# Substitutions in a minibinder against phosphoribosylformimino-5-aminoimidazole carboxamide ribotide isomerase

The target is phosphoribosylformimino-5-aminoimidazole carboxamide ribotide isomerase from Methanosarcinales.

Target sequence: MFQTVFVFDVYNRNAVHAQGGDRQKYRPVHEISNICTTSDPVGIVRELRPAEVYIADLNRLQGQGEPNINFDVIRGVSELSRTMLDPGISSFEDVAGVLGLAEHLVLGTETASLDSITKIAAAYPSQINVSIDKKNGNILSSDPLMPKDPFEVVKVLNGLEINDIIFLDIDMVGTSSGFDAQFLSLIADISDHNVLLGGGVRDVEDIRQLEAIGIKGALVATGLHNGSIPMKMVR

Starting minibinder sequence: RRFRALRRRFRGPPALRWIDDRVEEMQAAGATERTFEYEGFTFTFRMKESFVLIAVRAVGAPPGDRFYLILLLEDLERRRAQ

Backbone model:
């Protein structure tokens, strides 16, 4: 079954939305959402009952405030929904501090080296999702040993005992199509792991197309808040 | 590419023992990259600090028709000690 994952960014214990892509201007999500009456992450999940959620810990990702400021709300959400968490870590040594907060931890190829991803996946089999962001035809990575070709990165990751791959083409976000279906079909075909689309899903028609080409899920945010995707899709 | 069965095959005996022997030879020689043939495939080993990355391709296949094995060196050392 296609996994429609409910997404929130968490900043200072609240679910927030960035205005116009400005990371320094966050609005509580209840101010912009047609479906959320609160910005308390636990309250949102209790009311809307999503089957699976994705949390980005913006405090940790941006180095702002105490690193554990969001842990209580993250744990509260994880008790109610299957949760994947981007906790802003990039090295093996950092995992212990966030272990147990969520069923799956997300590591981004932009900040985590191949060495770190390999060691973490080996120590915590099937507990790691790997996020791949593509820009200008290449994957974003600070590691010179990481292949720049998205297909080679997926082939390398096939050798690891990870859970899912989360894929996003940054250049396609905000375009009329939102994603490149032919490219994603090829990625899904070569991947041994389920591939989720990391953003750009606008409506139910996009979900049907993604499922048809072999993508197994998507992270959805705006389409849920504006009503273009019915909440039943995330339950 | 759906190379899952081959990856599973080559991560188990007897292929895993053959791989471990090749890594030991490379370590003794101070080599960081070597290519070997095993059971109709080429195996290109690249030694890294904590793991070996192995590109595997059937002999005669196009260069892009390959898959990877990643093996932690500490796991190899654990197997060697048994």

All structures and outcomes here are computational predictions, and none has been tested experimentally.

## R to P at position 4

In the starting design, which serves as the first reference, R4 in binder helix 1 hydrogen-bonds to the backbone of target D192. Proline here leaves predicted binding essentially unchanged and is not adopted. P4 only grazes D192, suggesting that the hydrogen bond is dispensable in this background.

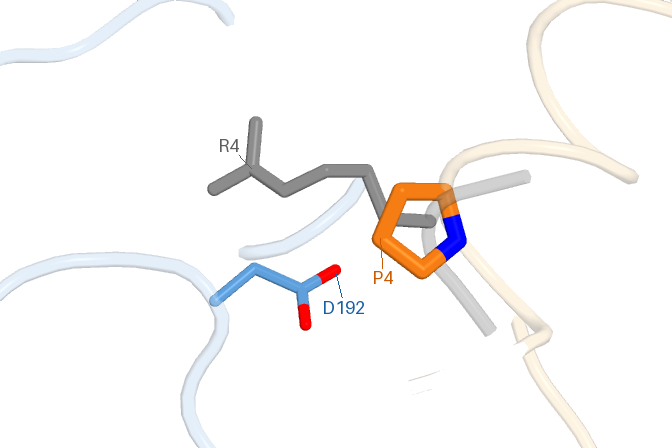
R to P at position 4 beside target D192, with the old side chain gray, the new one orange and the target blue. In every panel, a dashed line is a polar contact in that particular model; the text goes by what most predictions agree on, which may be fewer bonds.

## Y to E at position 68

Binder Y68, on strand 4, hydrogen-bonds to target E152 and rests against K155 and V156. The glutamate mutant is expected to be a far weaker binder. It cannot be placed reliably on the target, plausibly because it removes ring packing and brings a negative charge toward E152.

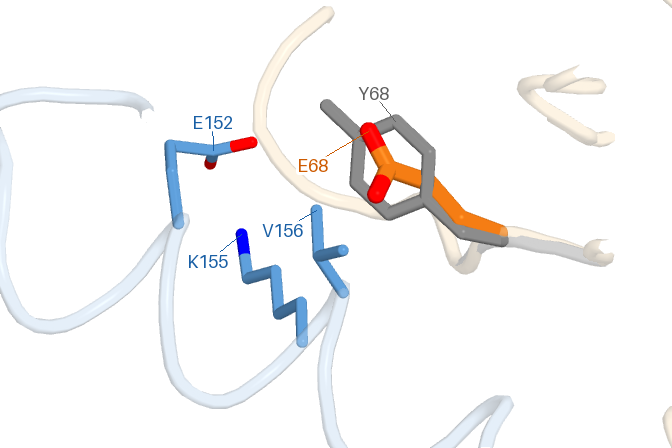
Y to E at position 68, with target E152, K155 and V156.

## R to G at position 1

The binder's N-terminal R1 makes only marginal contact with target D189, I190 and D192. Glycine is predicted to boost binding, and this mutant becomes the reference. The G1 backbone hydrogen-bonds to D192, perhaps because the terminus can approach more closely without a long side chain.

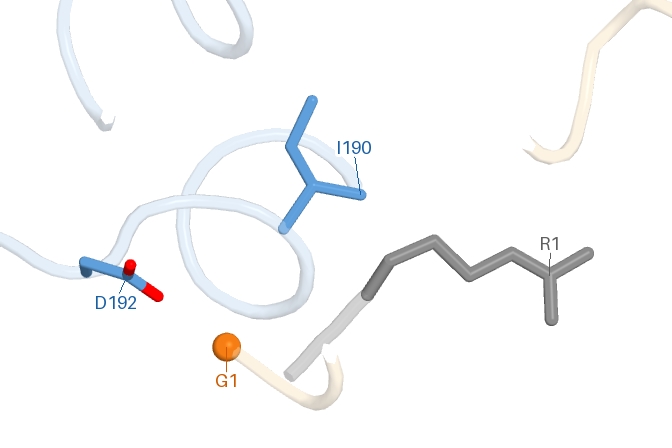
R to G at position 1, with target I190 and D192.

## F to N at position 51 and Y to F at position 68

Binder F51, on strand 3, lies against target L114 and D115, while Y68 engages target E152, K155 and V156. Together, asparagine and phenylalanine are expected to reduce affinity sharply. No dependable binding mode emerges. Lost nonpolar bulk at 51, the missing hydroxyl at 68, or both could be responsible.

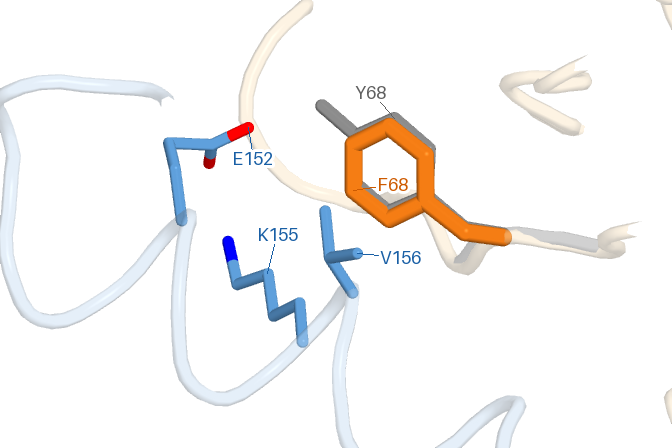
Y to F at position 68, with target E152, K155 and V156.

## L to F at position 53

On binder strand 3, L53 only brushes target V156. By the score, the phenylalanine mutant is far inferior to the reference. Its placement is uncertain, but a rigid ring may not fit between the binder's sheet and the target's helices.

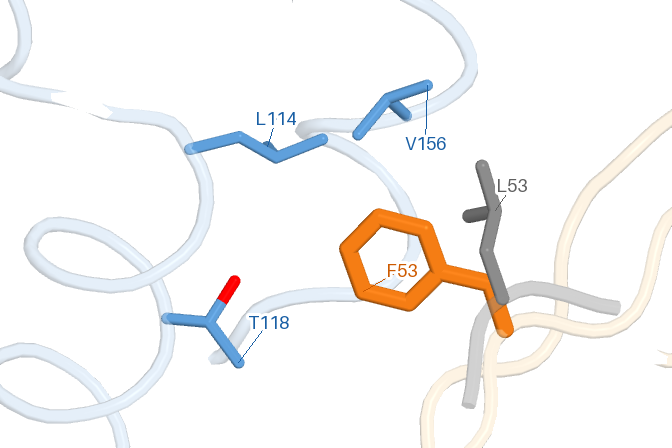
L to F at position 53, with target L114, T118 and V156.

## L to F at position 72

Binder L72, on strand 4, sits against target A122. Phenylalanine is predicted to diminish binding greatly. The complex is poorly defined, possibly because this spot accommodates leucine but not a broader aromatic group.

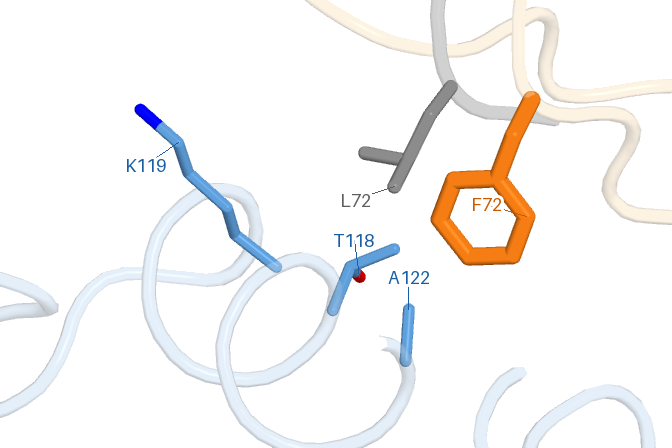
L to F at position 72, with target T118, K119 and A122.

## Y to D at position 68

Aspartate replaces the binder tyrosine that bonds to target E152 and covers K155 and V156. A much weaker binder is expected. No trustworthy arrangement is found, and the likely reason is the same as for glutamate: an acid cannot replace the ring and would repel E152.

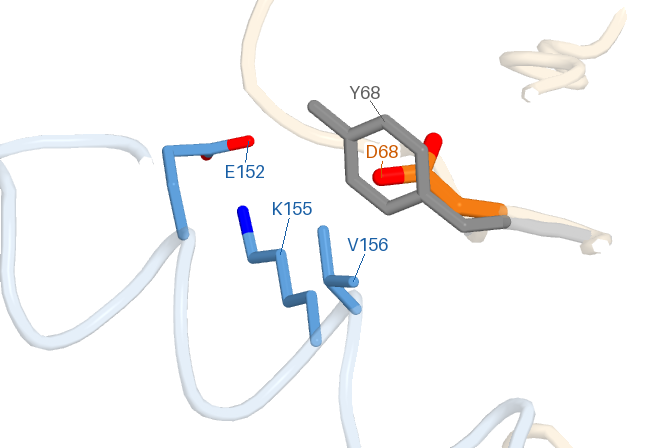
Y to D at position 68, with target E152, K155 and V156.

## R to N at position 4

In the current reference, binder R4 leans on target D192 and hydrogen-bonds to its backbone. Asparagine is expected to reduce affinity. N4 scarcely reaches D192, and binder R7 loses its hydrogen bond to the backbone of target N158. Proline also gave up the D192 bond without penalty, although before G1 was present, so that loss alone does not explain the result.

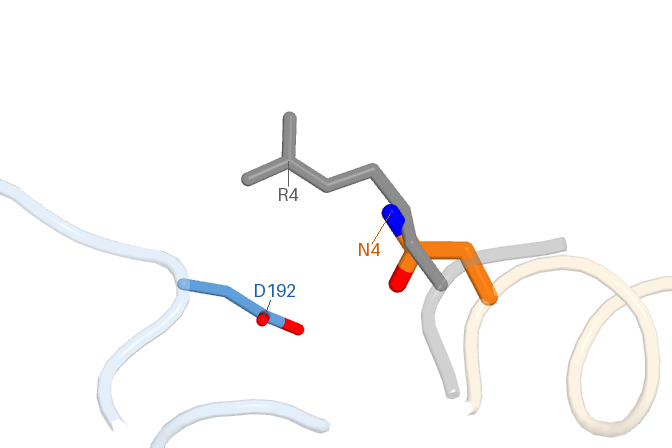
R to N at position 4, with target D192.

## L to D at position 72

This substitution puts aspartate where binder L72 meets target A122. The mutant is markedly inferior by the score. It has no reliable docked position. Taken with the phenylalanine result, this suggests a need for a nonpolar side chain of moderate size.

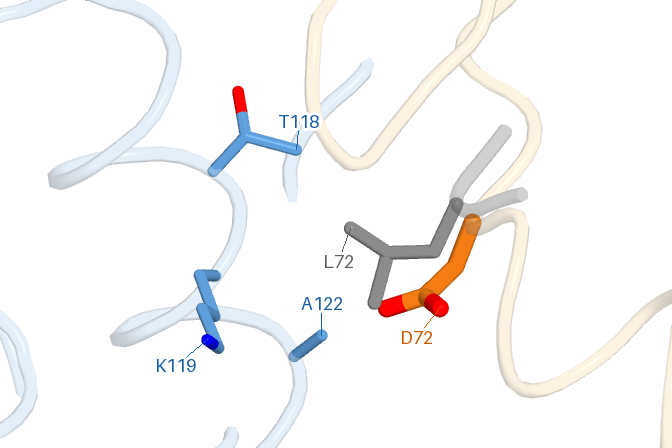
L to D at position 72, with target T118, K119 and A122.

## E to D at position 49 and G to D at position 64

Both positions lie in binder loops: E49 has no persistent partner on the target, and the G64 backbone hydrogen-bonds to target K155. The pair of aspartates is expected to enhance affinity, and both enter the reference. D49 lightly contacts target D115, while D64 keeps the backbone bond. A negative charge near K155 may help, but neither substitution is tested alone.

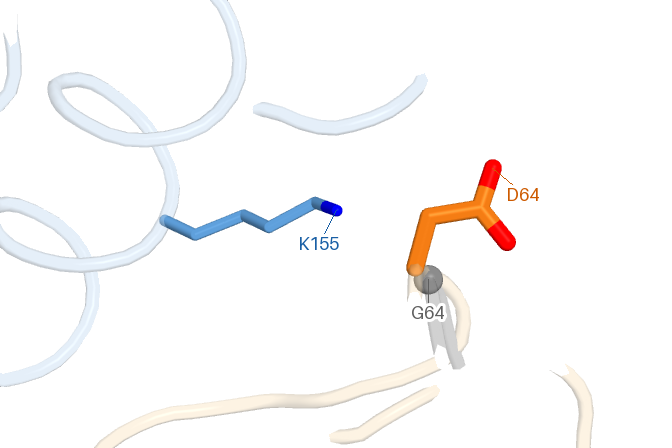
G to D at position 64, with target K155.

## K to S at position 48

Binder loop residue K48 lies against target L145. The serine mutant is superior by the score and becomes the reference. S48 has little contact with L145, which now meets binder F51. The shorter side chain may free this leucine for a more hydrophobic partner.

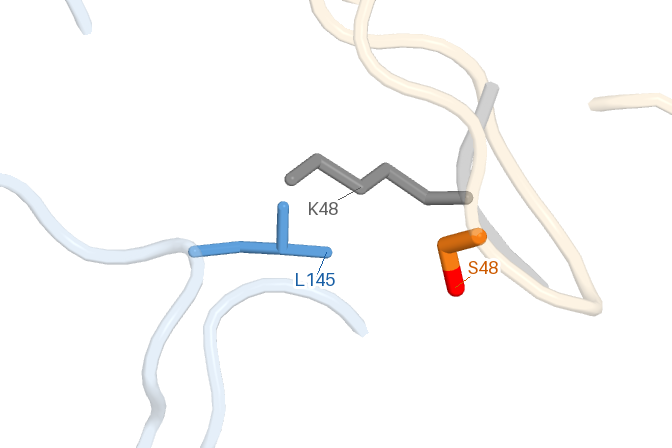
K to S at position 48, with target L145.

## R to M at position 66 and I to L at position 70

Binder loop residue R66 forms a salt bridge with target E152, and I70 on strand 4 nestles among target T118, V156 and L160. The double substitution is predicted to diminish binding severely. M66 lies against target K155, L70 contacts target L114 and T118, and binder L72 picks up target K119. Losing the charge pair or the packing against V156 and L160 could each account for the drop.

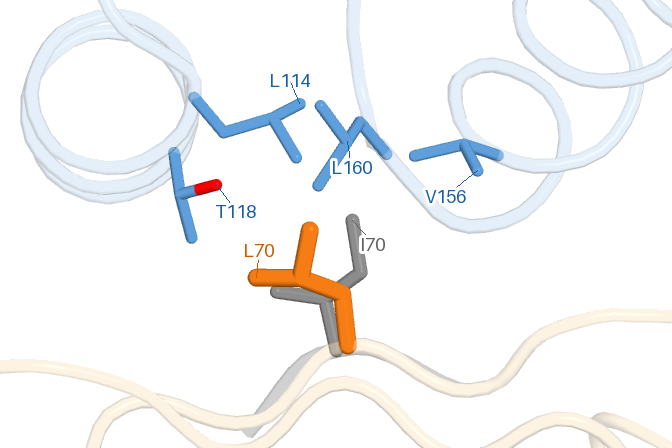
I to L at position 70, with target L114, T118, V156 and L160.

## D to Y at position 64

Binder D64 hydrogen-bonds through its backbone to target K155. With tyrosine, the design is expected to be a far weaker binder. Its bound geometry is unresolved. Since glycine and aspartate both support the bond, the loop may have no room for a large ring.

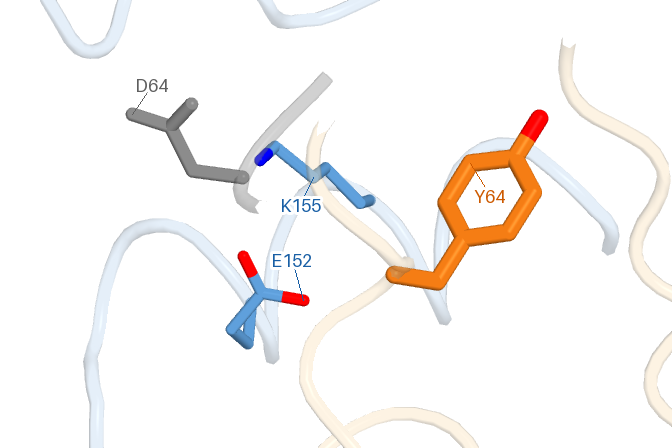
D to Y at position 64, with target E152 and K155.

## F to I at position 51

Binder F51 now contacts target L114, D115 and L145. Isoleucine is predicted to boost binding and is carried into the reference. I51 keeps those partners and adds target T118. Elsewhere, binder R46 gains a hydrogen bond to the target P144 backbone, S48 gains one to target D115, and I70 reaches target L114. The compact, β-branched side chain probably lets the sheet settle closer.

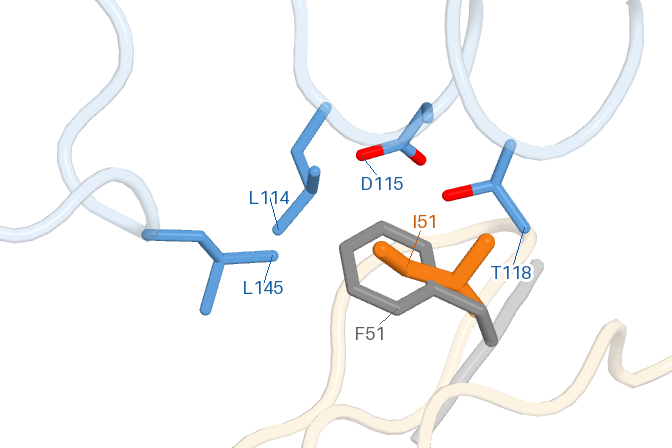
F to I at position 51, with target L114, D115, T118 and L145.

## Y to E at position 68, with I51 present

In this reference, binder Y68 still bonds to target E152 and lies across K155 and V156. Glutamate is expected to reduce affinity substantially. E68 retains contact with V156 but sits near the like-charged E152. Binder R46 and S50 lose their hydrogen bonds to target P144 and D115, respectively, and binder L53 leaves target L114. Repulsion and lost packing seem to unsettle even distant contacts.

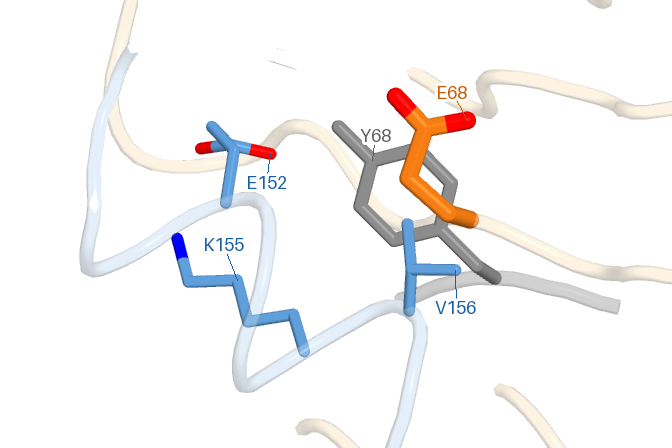
Y to E at position 68, with target E152, K155 and V156.

## I to R at position 51 and R to K at position 66

Binder I51 touches target L114, D115, T118 and L145, while R66 pairs with target E152. By the score, the double mutant is greatly inferior. K66 preserves its salt bridge, and R51 keeps all its neighbors except T118 while forming bridges to target D115 and D143. Binder E74 also pairs with target K119, and binder R7 meets target G159. However, binder R4 loses its bridge to target D192, and the R46 and S48 hydrogen bonds disappear. New charge pairs apparently fail to offset a disturbed fit, though the two substitutions cannot be separated.

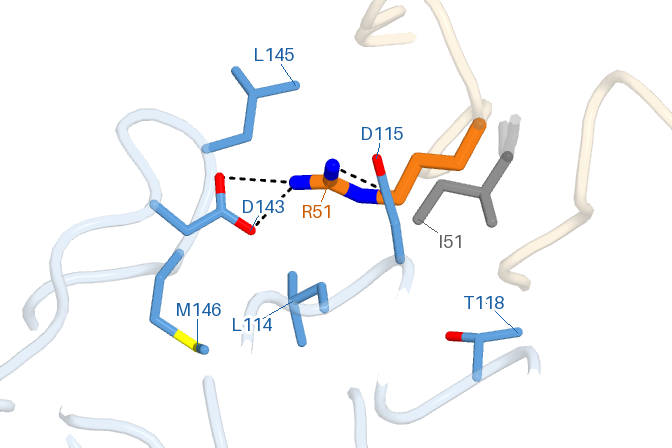
I to R at position 51, with target L114, D115, T118, D143, L145 and M146.

## R to I at position 46

From binder strand 2, R46 hydrogen-bonds to the backbone of target P144 and runs alongside L145. Isoleucine is predicted to diminish binding steeply. No well-defined complex results, perhaps because isoleucine lacks both the reach and the side-chain hydrogen-bond donors of arginine.

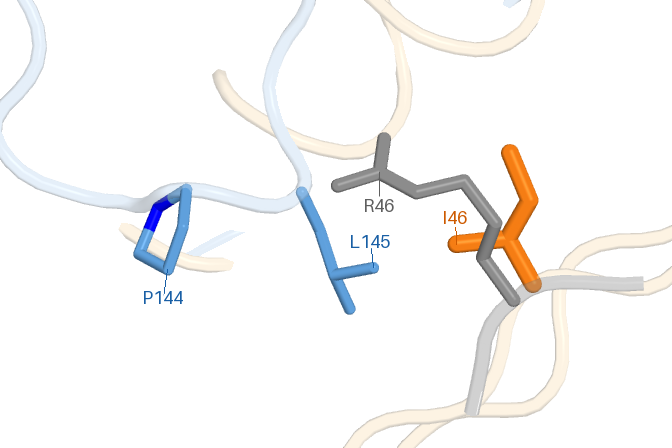
R to I at position 46, with target P144 and L145.

## The combined substitutions

The best design is the reference established by F to I at position 51. It also carries R to G at position 1, K to S at position 48, E to D at position 49 and G to D at position 64. Its interface is modelled with confidence, and it is expected to be a far stronger binder than the starting design.

Final sequence: GRFRALRRRFRGPPALRWIDDRVEEMQAAGATERTFEYEGFTFTFRMSDSIVLIAVRAVGAPPDDRFYLILLLEDLERRRAQ

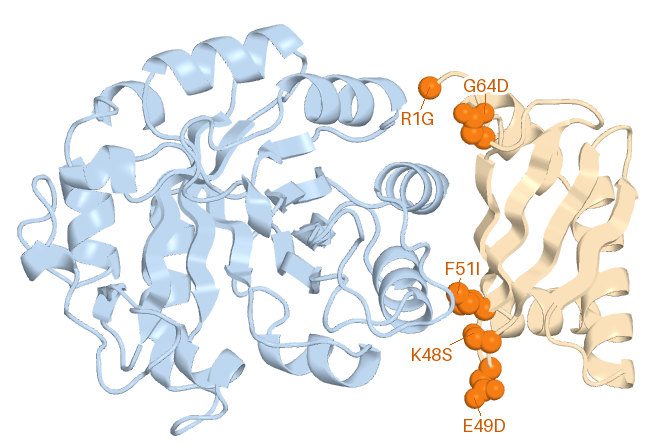
The final complex, with the target pale blue, the binder pale orange and side chains that differ from the start as orange spheres.

The predictions favor a sheet of medium-sized aliphatic side chains, binder I51, L53, I70 and L72, laid over target L114, T118, K119, L145, V156 and L160. Beside this core, they favor tyrosine at 68 and arginine at 66, both engaging target E152, and a small residue such as aspartate at 64 whose backbone meets target K155.

Around the rim, the preferred design uses serines at 48 and 50 to bond to target D115, and arginine at 46 to reach the target P144 backbone. Glycine at 1 and arginines at 4 and 7 surround target D192.

The predictions disfavor aromatic bulk at 53, 64 and 72, acids at 68 and 72, isoleucine at 46 and asparagine at 4. Polar residues at 51, replacements at 66, phenylalanine at 68 and leucine at 70 also warrant caution, although that evidence comes only from double mutants.